# Mutating a minibinder against a Knr4/Smi1-like domain-containing protein

The target was a Knr4/Smi1-like domain-containing protein from Bacteroidota.

Target sequence: MKDFENILIENGWKKHIENSENSSLIFEDIEKMIGFKLPDDYSEYVQNFYGGENFIGNEYIILWDLNDLVEYNQDYEIIQNLKNIIGIGGNGGGEFIGIEYLKDSEYRIVLCPLIGMNEKDFMEIGSSFSDFLMRLQLGKNWFK

Starting binder sequence: MTEEEREEIEERIEMIELVLENAEESIEAVEEYAKEVDDPGKKKHARKIIRILEEEYEHREDLKEEYEEALQ

A model of the two together, with the target as the first chain:
């Protein structure tokens, strides 16, 4: 947990003072749409932080707000074109960041183009949301 | 402000300029895709993506301006 929260705070993400009363309803809609439960570390982040964007290490990272996840996934047609994934953000350069469900409650974080979406083009950028942020903080450069 | 603070802001501006340049290239690529596809549904999808990328581009131009104002 805690190390990834510090990474976000150090890079300008802001925590909620109070959680929205509607967050559990939004979670139910999201999990119904994607057909799997969100991993615990991302769930903790997205319930406790506003969405945001900034550099983390050498990469520009956009993380969508909880209230915007359904709309972005629908507008980009991520769920329509791909299975076992939810988009959670992007890099500002035509790629989205997603959480892919593998099996047995295992996940990975991937980067994928917004146009011509295909599972064969997924690039793993983390073994978990926490690991993804730690790789960025350590200066890994896989977005270009 | 300190020299180190100024240098950090200048680095942020340079990095945002790279993000903006990449976004322009992505918008151009999606525009070319939209021009080449015949399917009306795919054209509509591409135009929606372009609109979203353009809105994101404008937001980052505003962010760059904020950093530039910090140098004043």
């Amino acid at each position: 947990m805690k190390d990834f929260e510090n990474i976000l705070i150090e890079n300008g993400w802001k925590k909620h003072i109070e959680n929205s009363e509607n967050s559990s309803l939004i979670f139910e809609d999201i999990e119904k749409m994607i057909g799997f439960k969100l991993p615990d570390d991302y769930s903790e982040y997205v319930q406790n932080f506003y969405g945001g964007e900034n550099f983390i290490g050498n990469e520009y990272i956009i993380l969508w707000d909880l209230n915007d996840l359904v709309e972005y996934n629908q507008d980009y047609e991520i769920i329509q074109n791909l299975k076992n994934i939810i988009g959670i953000g992007g890099n500002g350069g035509g790629e989205f960041i997603g959480i892919e469900y593998l099996k047995d409650s295992e996940y990975r974080i991937v980067l994928c183009p917004l146009i011509g979406m295909n599972e064969k083009d997924f690039m793993e950028i983390g073994s978990s949301f926490s690991d993804f942020l730690m790789r960025l903080q350590l200066g890994k450069n896989w977005f270009k | 402000m300190t020299e180190e603070e100024r240098e950090e802001i200048e680095e942020r501006i340079e990095m945002i300029e790279l993000v903006l340049e990449n976004a322009e290239e992505s918008i151009e690529a999606v525009e070319e895709y939209a021009k080449e596809v015949d399917d009306p549904g795919k054209k509509k999808h591409a135009r929606k993506i372009i609109r979203i990328l353009e809105e994101e581009y404008e937001h980052r131009e505003d962010l760059k301006e904020e950093y530039e104002e910090a140098l004043q």

All structures and binding effects described here were predicted by computation rather than measured in a laboratory.

## Lys48→Glu

Under Lys48→Glu, predicted affinity for the target went down. Lys48, in the binder's second helix, had formed a salt bridge with target Asp75, and the variant could not be placed reliably on the target. Setting one negative charge beside another probably caused repulsion. The starting design remained the current lead.

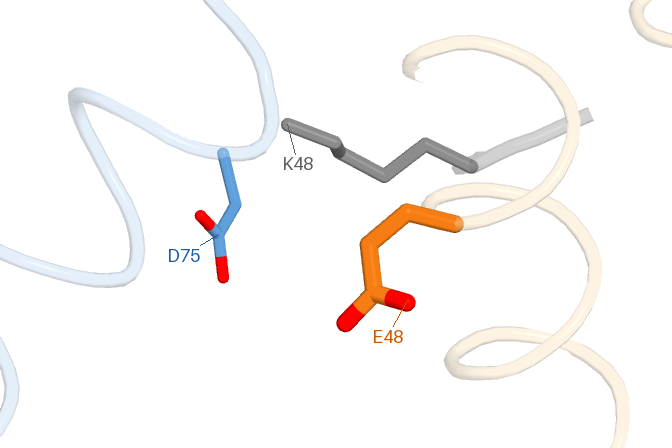
Lys48→Glu beside target Asp75, with the old side chain in gray, the new one in orange and the target residue in blue. These views use one predicted model apiece and draw its polar contacts as dashes; the text goes by what most predictions agree on, which may be fewer bonds.

## Asn22→Arg/Arg60→Gln

As far as predicted binding went, Asn22→Arg/Arg60→Gln was roughly neutral. In the first helix, Asn22 had only grazed the target, whereas arginine hydrogen-bonded to the backbone of target Asn91 and lay against Gly93 and Phe143. In the second helix, Gln60 kept contact with target Tyr60 but lost Ile62 and the salt bridge to Glu53. A gain may have offset a loss, and neither mutation was kept.

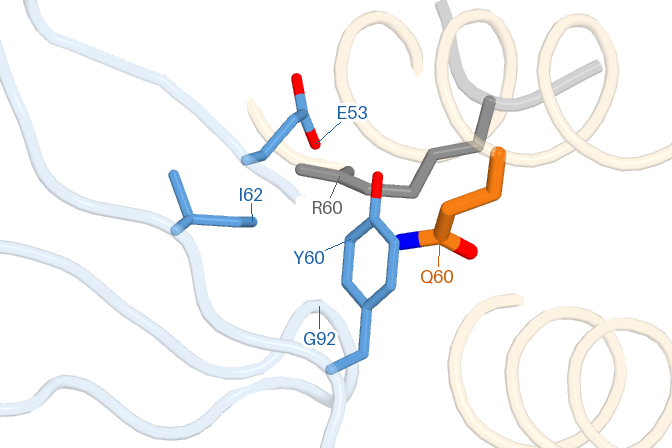
Arg60→Gln with target Glu53, Tyr60, Ile62 and Gly92.

## Val19→Ala/Ala23→Leu

Following Val19→Ala/Ala23→Leu, the binder was predicted to bind more weakly. In the first helix, Val19 had rested on target Tyr60, and Ala23 had skimmed target Gly92 and Gly93. No dependable bound structure emerged. Alanine may have given up useful packing, or leucine may have crowded the glycines. The current lead stood.

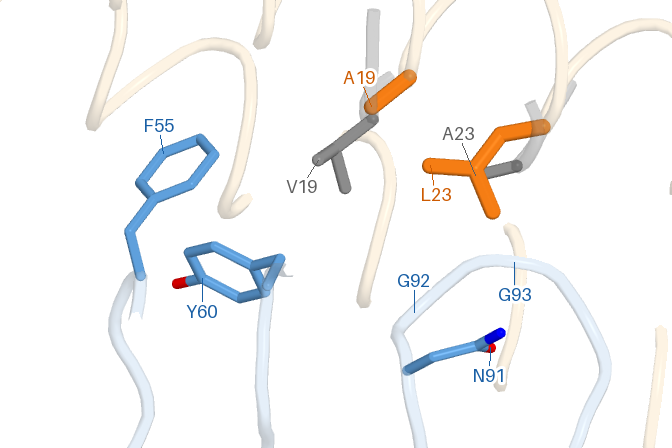
Val19→Ala/Ala23→Leu with target Phe55, Tyr60, Asn91, Gly92 and Gly93.

## Val30→Thr/Arg60→Ser

Under Val30→Thr/Arg60→Ser, computed affinity held about steady. Thr30, in the first helix, met target Ile115 as the similarly shaped valine had. Ser60 exchanged arginine's salt bridge and packing for a hydrogen bond to target Tyr60, while binder Glu55 gained one to target Tyr72. The salt bridge therefore seemed replaceable, although the variant was not carried forward.

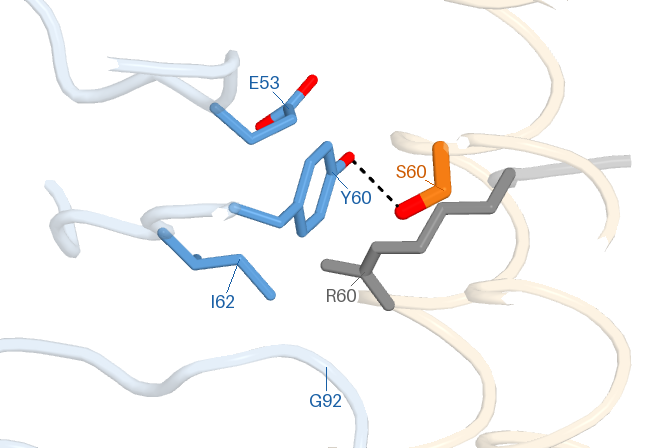
Arg60→Ser with target Glu53, Tyr60, Ile62 and Gly92.

## Arg12→Leu/Met15→Asn

For modelled binding, Arg12→Leu/Met15→Asn was detrimental. Both original residues, in the first helix, had leaned on target Phe55, and Met15 had also reached target Asn58. The shorter pair may have covered the aromatic ring less well, but the variant's placement was too uncertain to show this, and neither mutation could be blamed alone. The pair was set aside.

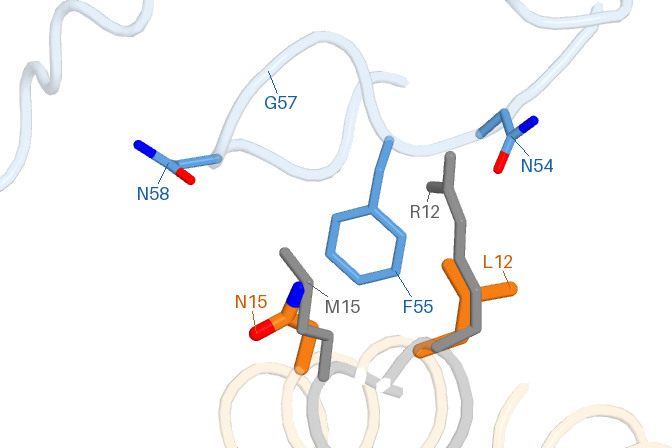
Arg12→Leu/Met15→Asn with target Asn54, Phe55, Gly57 and Asn58.

## His45→Tyr/Ile52→Glu

Following His45→Tyr/Ile52→Glu, the binder was expected to bind more weakly. Both positions, in the second helix, had contacted target Tyr76, and His45 had also hydrogen-bonded to target Glu77. With no trustworthy complex for the variant, the contacts could not explain the loss. The starting design was still the current lead.

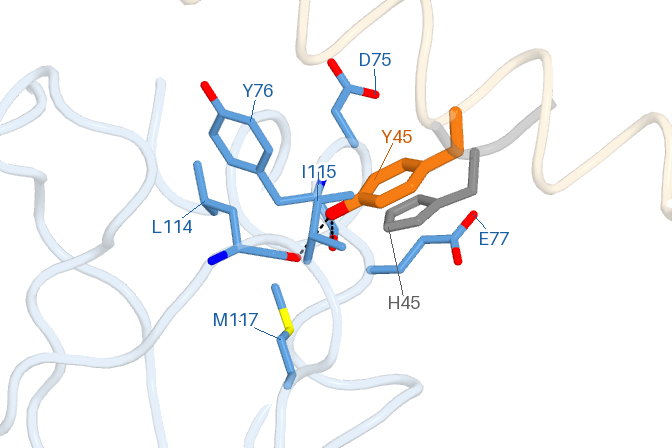
His45→Tyr among target residues including Tyr76, Glu77, Leu114 and Ile115.

## Ile49→Asp/Arg60→Glu

Under Ile49→Asp/Arg60→Glu, predicted affinity fell sharply. Ile49, in the second helix, had packed against target Tyr76, and Arg60 had paired with target Glu53. The variant found no convincing bound arrangement and was dropped. Burying aspartate at a hydrophobic contact was plausibly costly, and Glu60 may have added repulsion from target Glu53.

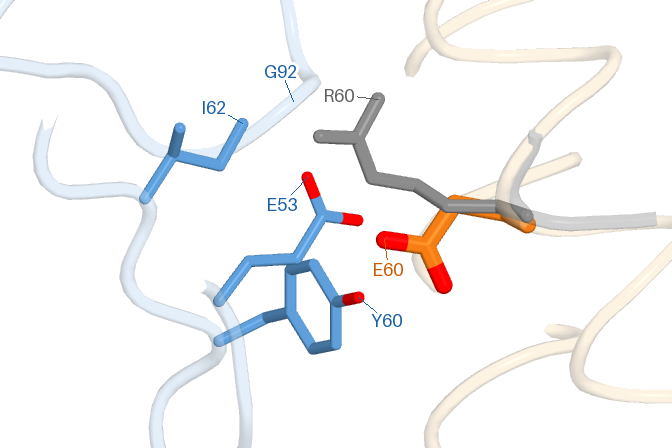
Arg60→Glu, overlaid on the earlier design's pose, with target Glu53, Tyr60, Ile62 and Gly92.

## Val19→Leu/Ala at 30 (Val30→Ala)

As far as computed binding went, Val19→Leu/Val30→Ala was beneficial. Leu19 kept valine's contact with target Tyr60 and extended to Gly92, while the smaller Ala30 still touched target Ile115. Binder Ile49 gained packing against target Leu114 and Ile115, although binder Arg60 left target Ile62. Redistributing hydrophobic bulk may have let the helices settle more snugly. The double mutant became the current lead.

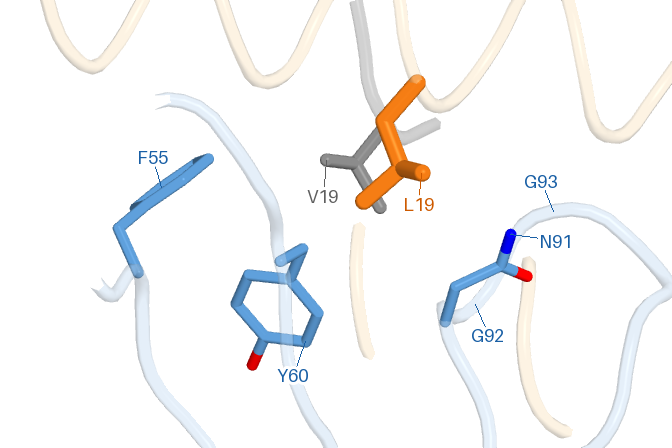
Val19→Leu with target Phe55, Tyr60, Asn91, Gly92 and Gly93.

## Leu19→Asn/Ala30→Leu

Following Leu19→Asn/Ala30→Leu, modelled binding was weaker. Asn19 stayed on target Tyr60 but lost Gly92, and Leu30 still met target Ile115. Binder Arg60 traded its salt bridge with target Glu53 for a hydrogen bond to the backbone of target Gly92. A polar amide may have suited the aromatic neighbour poorly, or leucine may have been too bulky at position 30. Neither was retained.

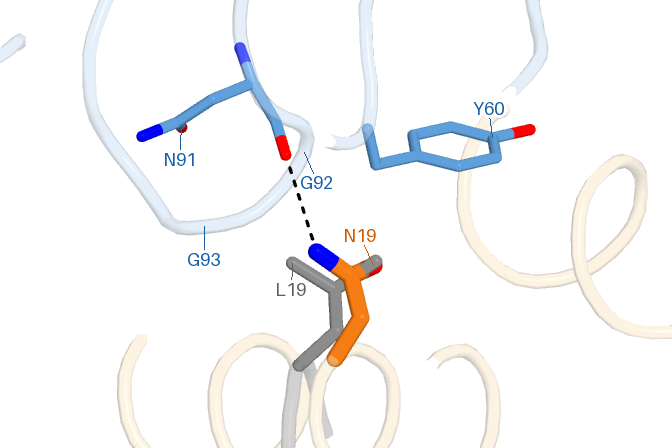
Leu19→Asn with target Tyr60, Asn91, Gly92 and Gly93.

## Met15→Asn/Asn22→His

For predicted binding, Met15→Asn/Asn22→His was strongly beneficial. Asn15 preserved methionine's contacts with target Phe55 and Asn58 and added a hydrogen bond to Asn58. Where Asn22 had hardly reached the target, His22 lay against target Gly93, Glu95 and Phe143 and hydrogen-bonded to Glu95.

Combining packing with well-placed polar groups probably explained the gain, though each mutation's share was unknown. Met15→Asn had earlier fared poorly alongside Arg12→Leu, a reminder that a pair's result is no verdict on either member. This variant became the current lead.

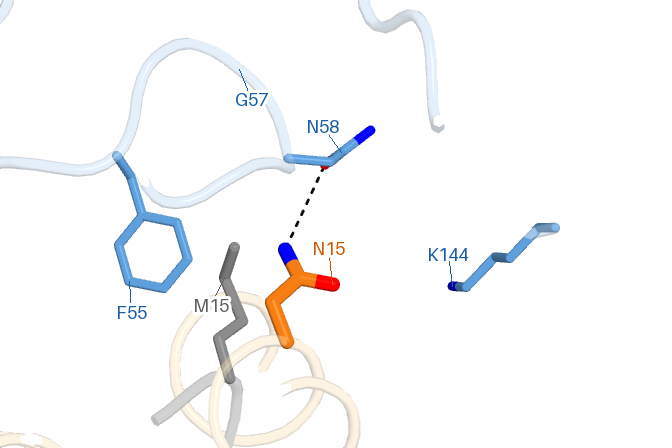
Met15→Asn with target Phe55, Gly57, Asn58 and Lys144.

## His45→Tyr

Under His45→Tyr, computed affinity went up. In the current lead, His45 had touched target Tyr76 and Glu77 and hydrogen-bonded to the Tyr76 backbone. Tyrosine retained these interactions, reached target Leu114 and Ile115, and hydrogen-bonded to the Leu114 backbone. Its longer, hydroxyl-tipped side chain apparently helped by bridging two stretches of the target.

Meanwhile, binder Lys48 swapped its salt bridge with target Asp75 for a hydrogen bond to that residue's backbone. As the only mutation, His45→Tyr could take the credit, and it was carried forward.

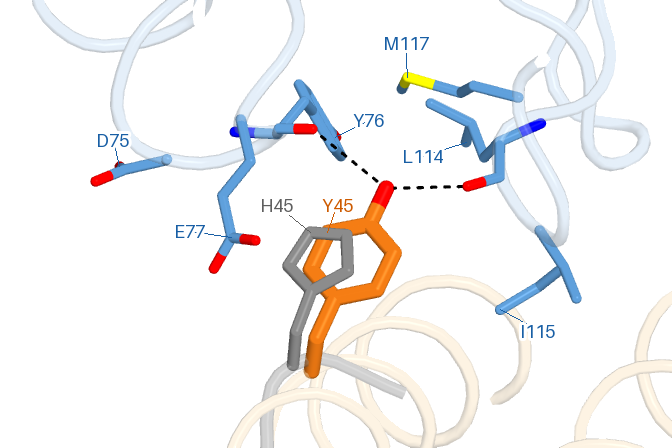
His45→Tyr with target Asp75, Tyr76, Glu77, Leu114, Ile115 and Met117.

## Leu19→Met

As far as modelled binding went, Leu19→Met was detrimental. Methionine maintained leucine's contact with target Tyr60 and added Phe55, so the contacts alone did not explain the decline. Perhaps branched leucine fitted better, or flexible methionine cost more to hold still. Leu19 stayed.

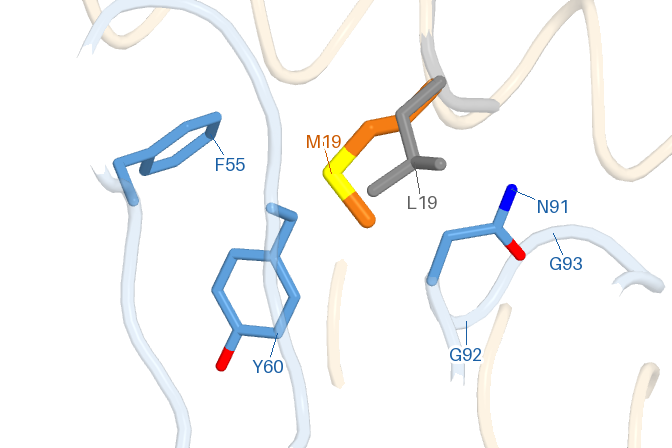
Leu19→Met with target Phe55, Tyr60, Asn91, Gly92 and Gly93.

## Leu19→Arg/Tyr33→Leu

Following Leu19→Arg/Tyr33→Leu, the binder was predicted to bind far more weakly. Arg19 left target Tyr60 for contact with Asn91 and a salt bridge with Glu59. Further along the first helix, Leu33 lost tyrosine's hold on target Ile115. The hydrogen bond from binder His22 to target Glu95 also vanished, and that from binder Asn15 shifted to the backbone of target Asn58. The new charge pair apparently could not repay these losses, and the variant was dropped.

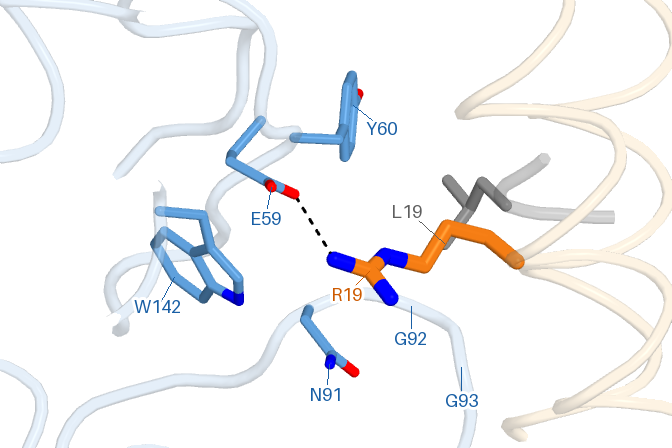
Leu19→Arg among target residues including Glu59, Tyr60, Asn91 and Trp142.

## Glu10→Arg

Under Glu10→Arg, expected affinity held roughly steady. Neither side chain at this first-helix position made lasting contact with the target, which probably explained why even a charge reversal mattered little. The current lead kept Glu10.

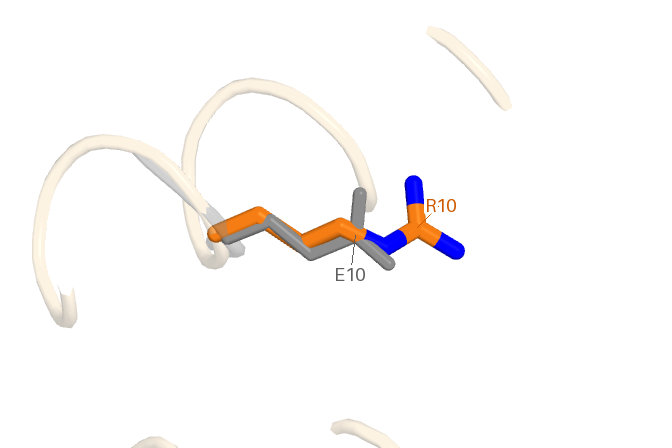
Glu10→Arg, with no target residue near enough to be drawn.

## Leu20→Met/Ile52→Glu

For computed binding, Leu20→Met/Ile52→Glu was beneficial. Position 20, in the first helix, had no persistent target contact before or after. Glu52 lay against target Tyr76 as isoleucine had and added a hydrogen bond to it. Binder Leu53 gained contact with target Gly93, and binder Glu56 with target Gly92, though Glu56 also approached the like-charged target Glu53.

The hydrogen bond was a plausible source of the gain, but an indirect effect of Met20 could not be excluded. Tyr45 and Glu52 together had fared worse in the starting design, so their value seemed to depend on the surrounding sequence. The variant became the current lead.

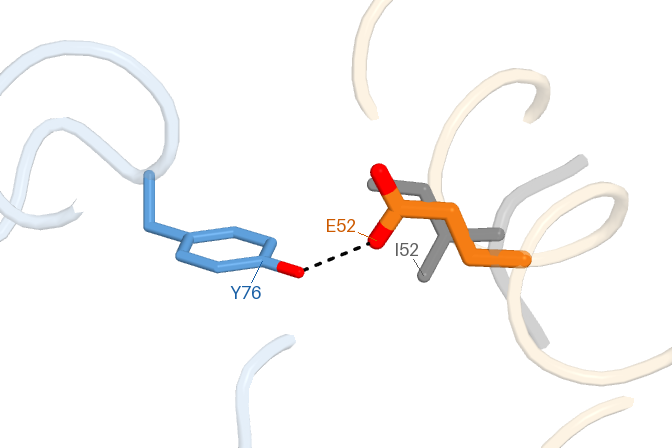
Ile52→Glu beside target Tyr76.

## Arg12→Trp/Tyr45→Trp

Following Arg12→Trp/Tyr45→Trp, predicted binding was much weaker. Trp12 still rested on target Phe55. Trp45 touched target Asp75 and Tyr76 but lost tyrosine's backbone hydrogen bonds and its reach to Leu114 and Ile115. Binder Asn15 also parted from target Asn58. Tryptophan, bulkier and lacking a hydroxyl, probably could not form the bridge at position 45, and Trp12 may have disturbed nearby Asn15. The current lead was unchanged.

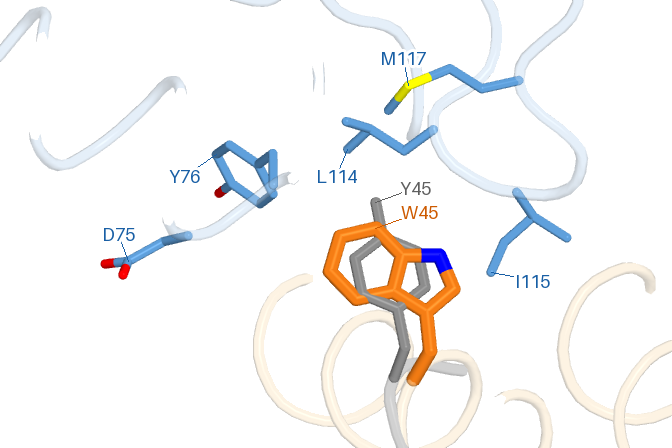
Tyr45→Trp with target Asp75, Tyr76, Leu114, Ile115 and Met117.

## The final design

The best design carried Met15→Asn/Val19→Leu/Leu20→Met/Asn22→His/Val30→Ala/His45→Tyr/Ile52→Glu. It was predicted to bind far better than the starting design, and its interface was modelled with confidence.

Final binder sequence: MTEEEREEIEERIENIELLMEHAEESIEAAEEYAKEVDDPGKKKYARKIIRELEEEYEHREDLKEEYEEALQ

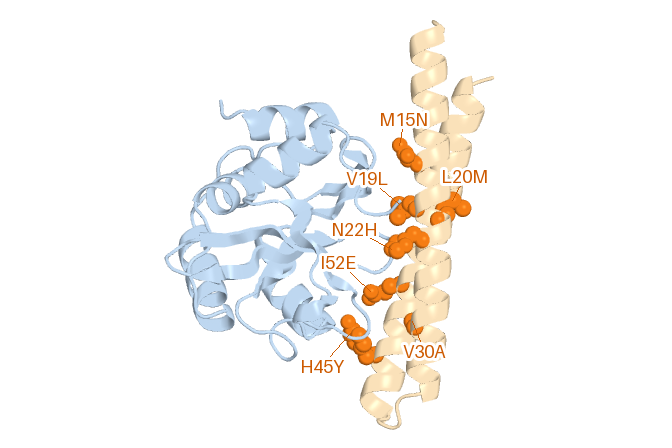
The whole final complex, with the target in pale blue, the binder in pale orange and the side chains that differ from the start as orange spheres.

## What this target wants from a binder

Along the binder's first helix, the predictions favored Arg12 and Ile16 against target Phe55, leucine at position 19 against target Tyr60, and small Ala30 with aromatic Tyr33 against target Ile115. Among these sat hydrogen-bonding side chains: Asn15 and His22, introduced together, engaged target Asn58 and Glu95, while Ser26 engaged the backbone of target Gly93.

Along the second helix, they favored surrounding target Tyr76 with a tyrosine at position 45 that also reached target Leu114, a hydrophobic Ile49 and, in the later sequence with Met20, a hydrogen-bonding Glu52. Lysine suited position 48 beside target Asp75. Binder Arg60 paired with target Glu53, although glutamine and serine were tolerated there in double mutants.

The predictions disfavored glutamate at binder position 48 and methionine in place of Leu19. On the less certain evidence of paired mutations, they also argued against alanine, asparagine or arginine at 19, acidic residues at 49 and 60, leucine at 12, 23, 30 or 33, and tryptophan at 12 and 45. Overall, they favored side chains that added hydrogen bonds while preserving the existing packing.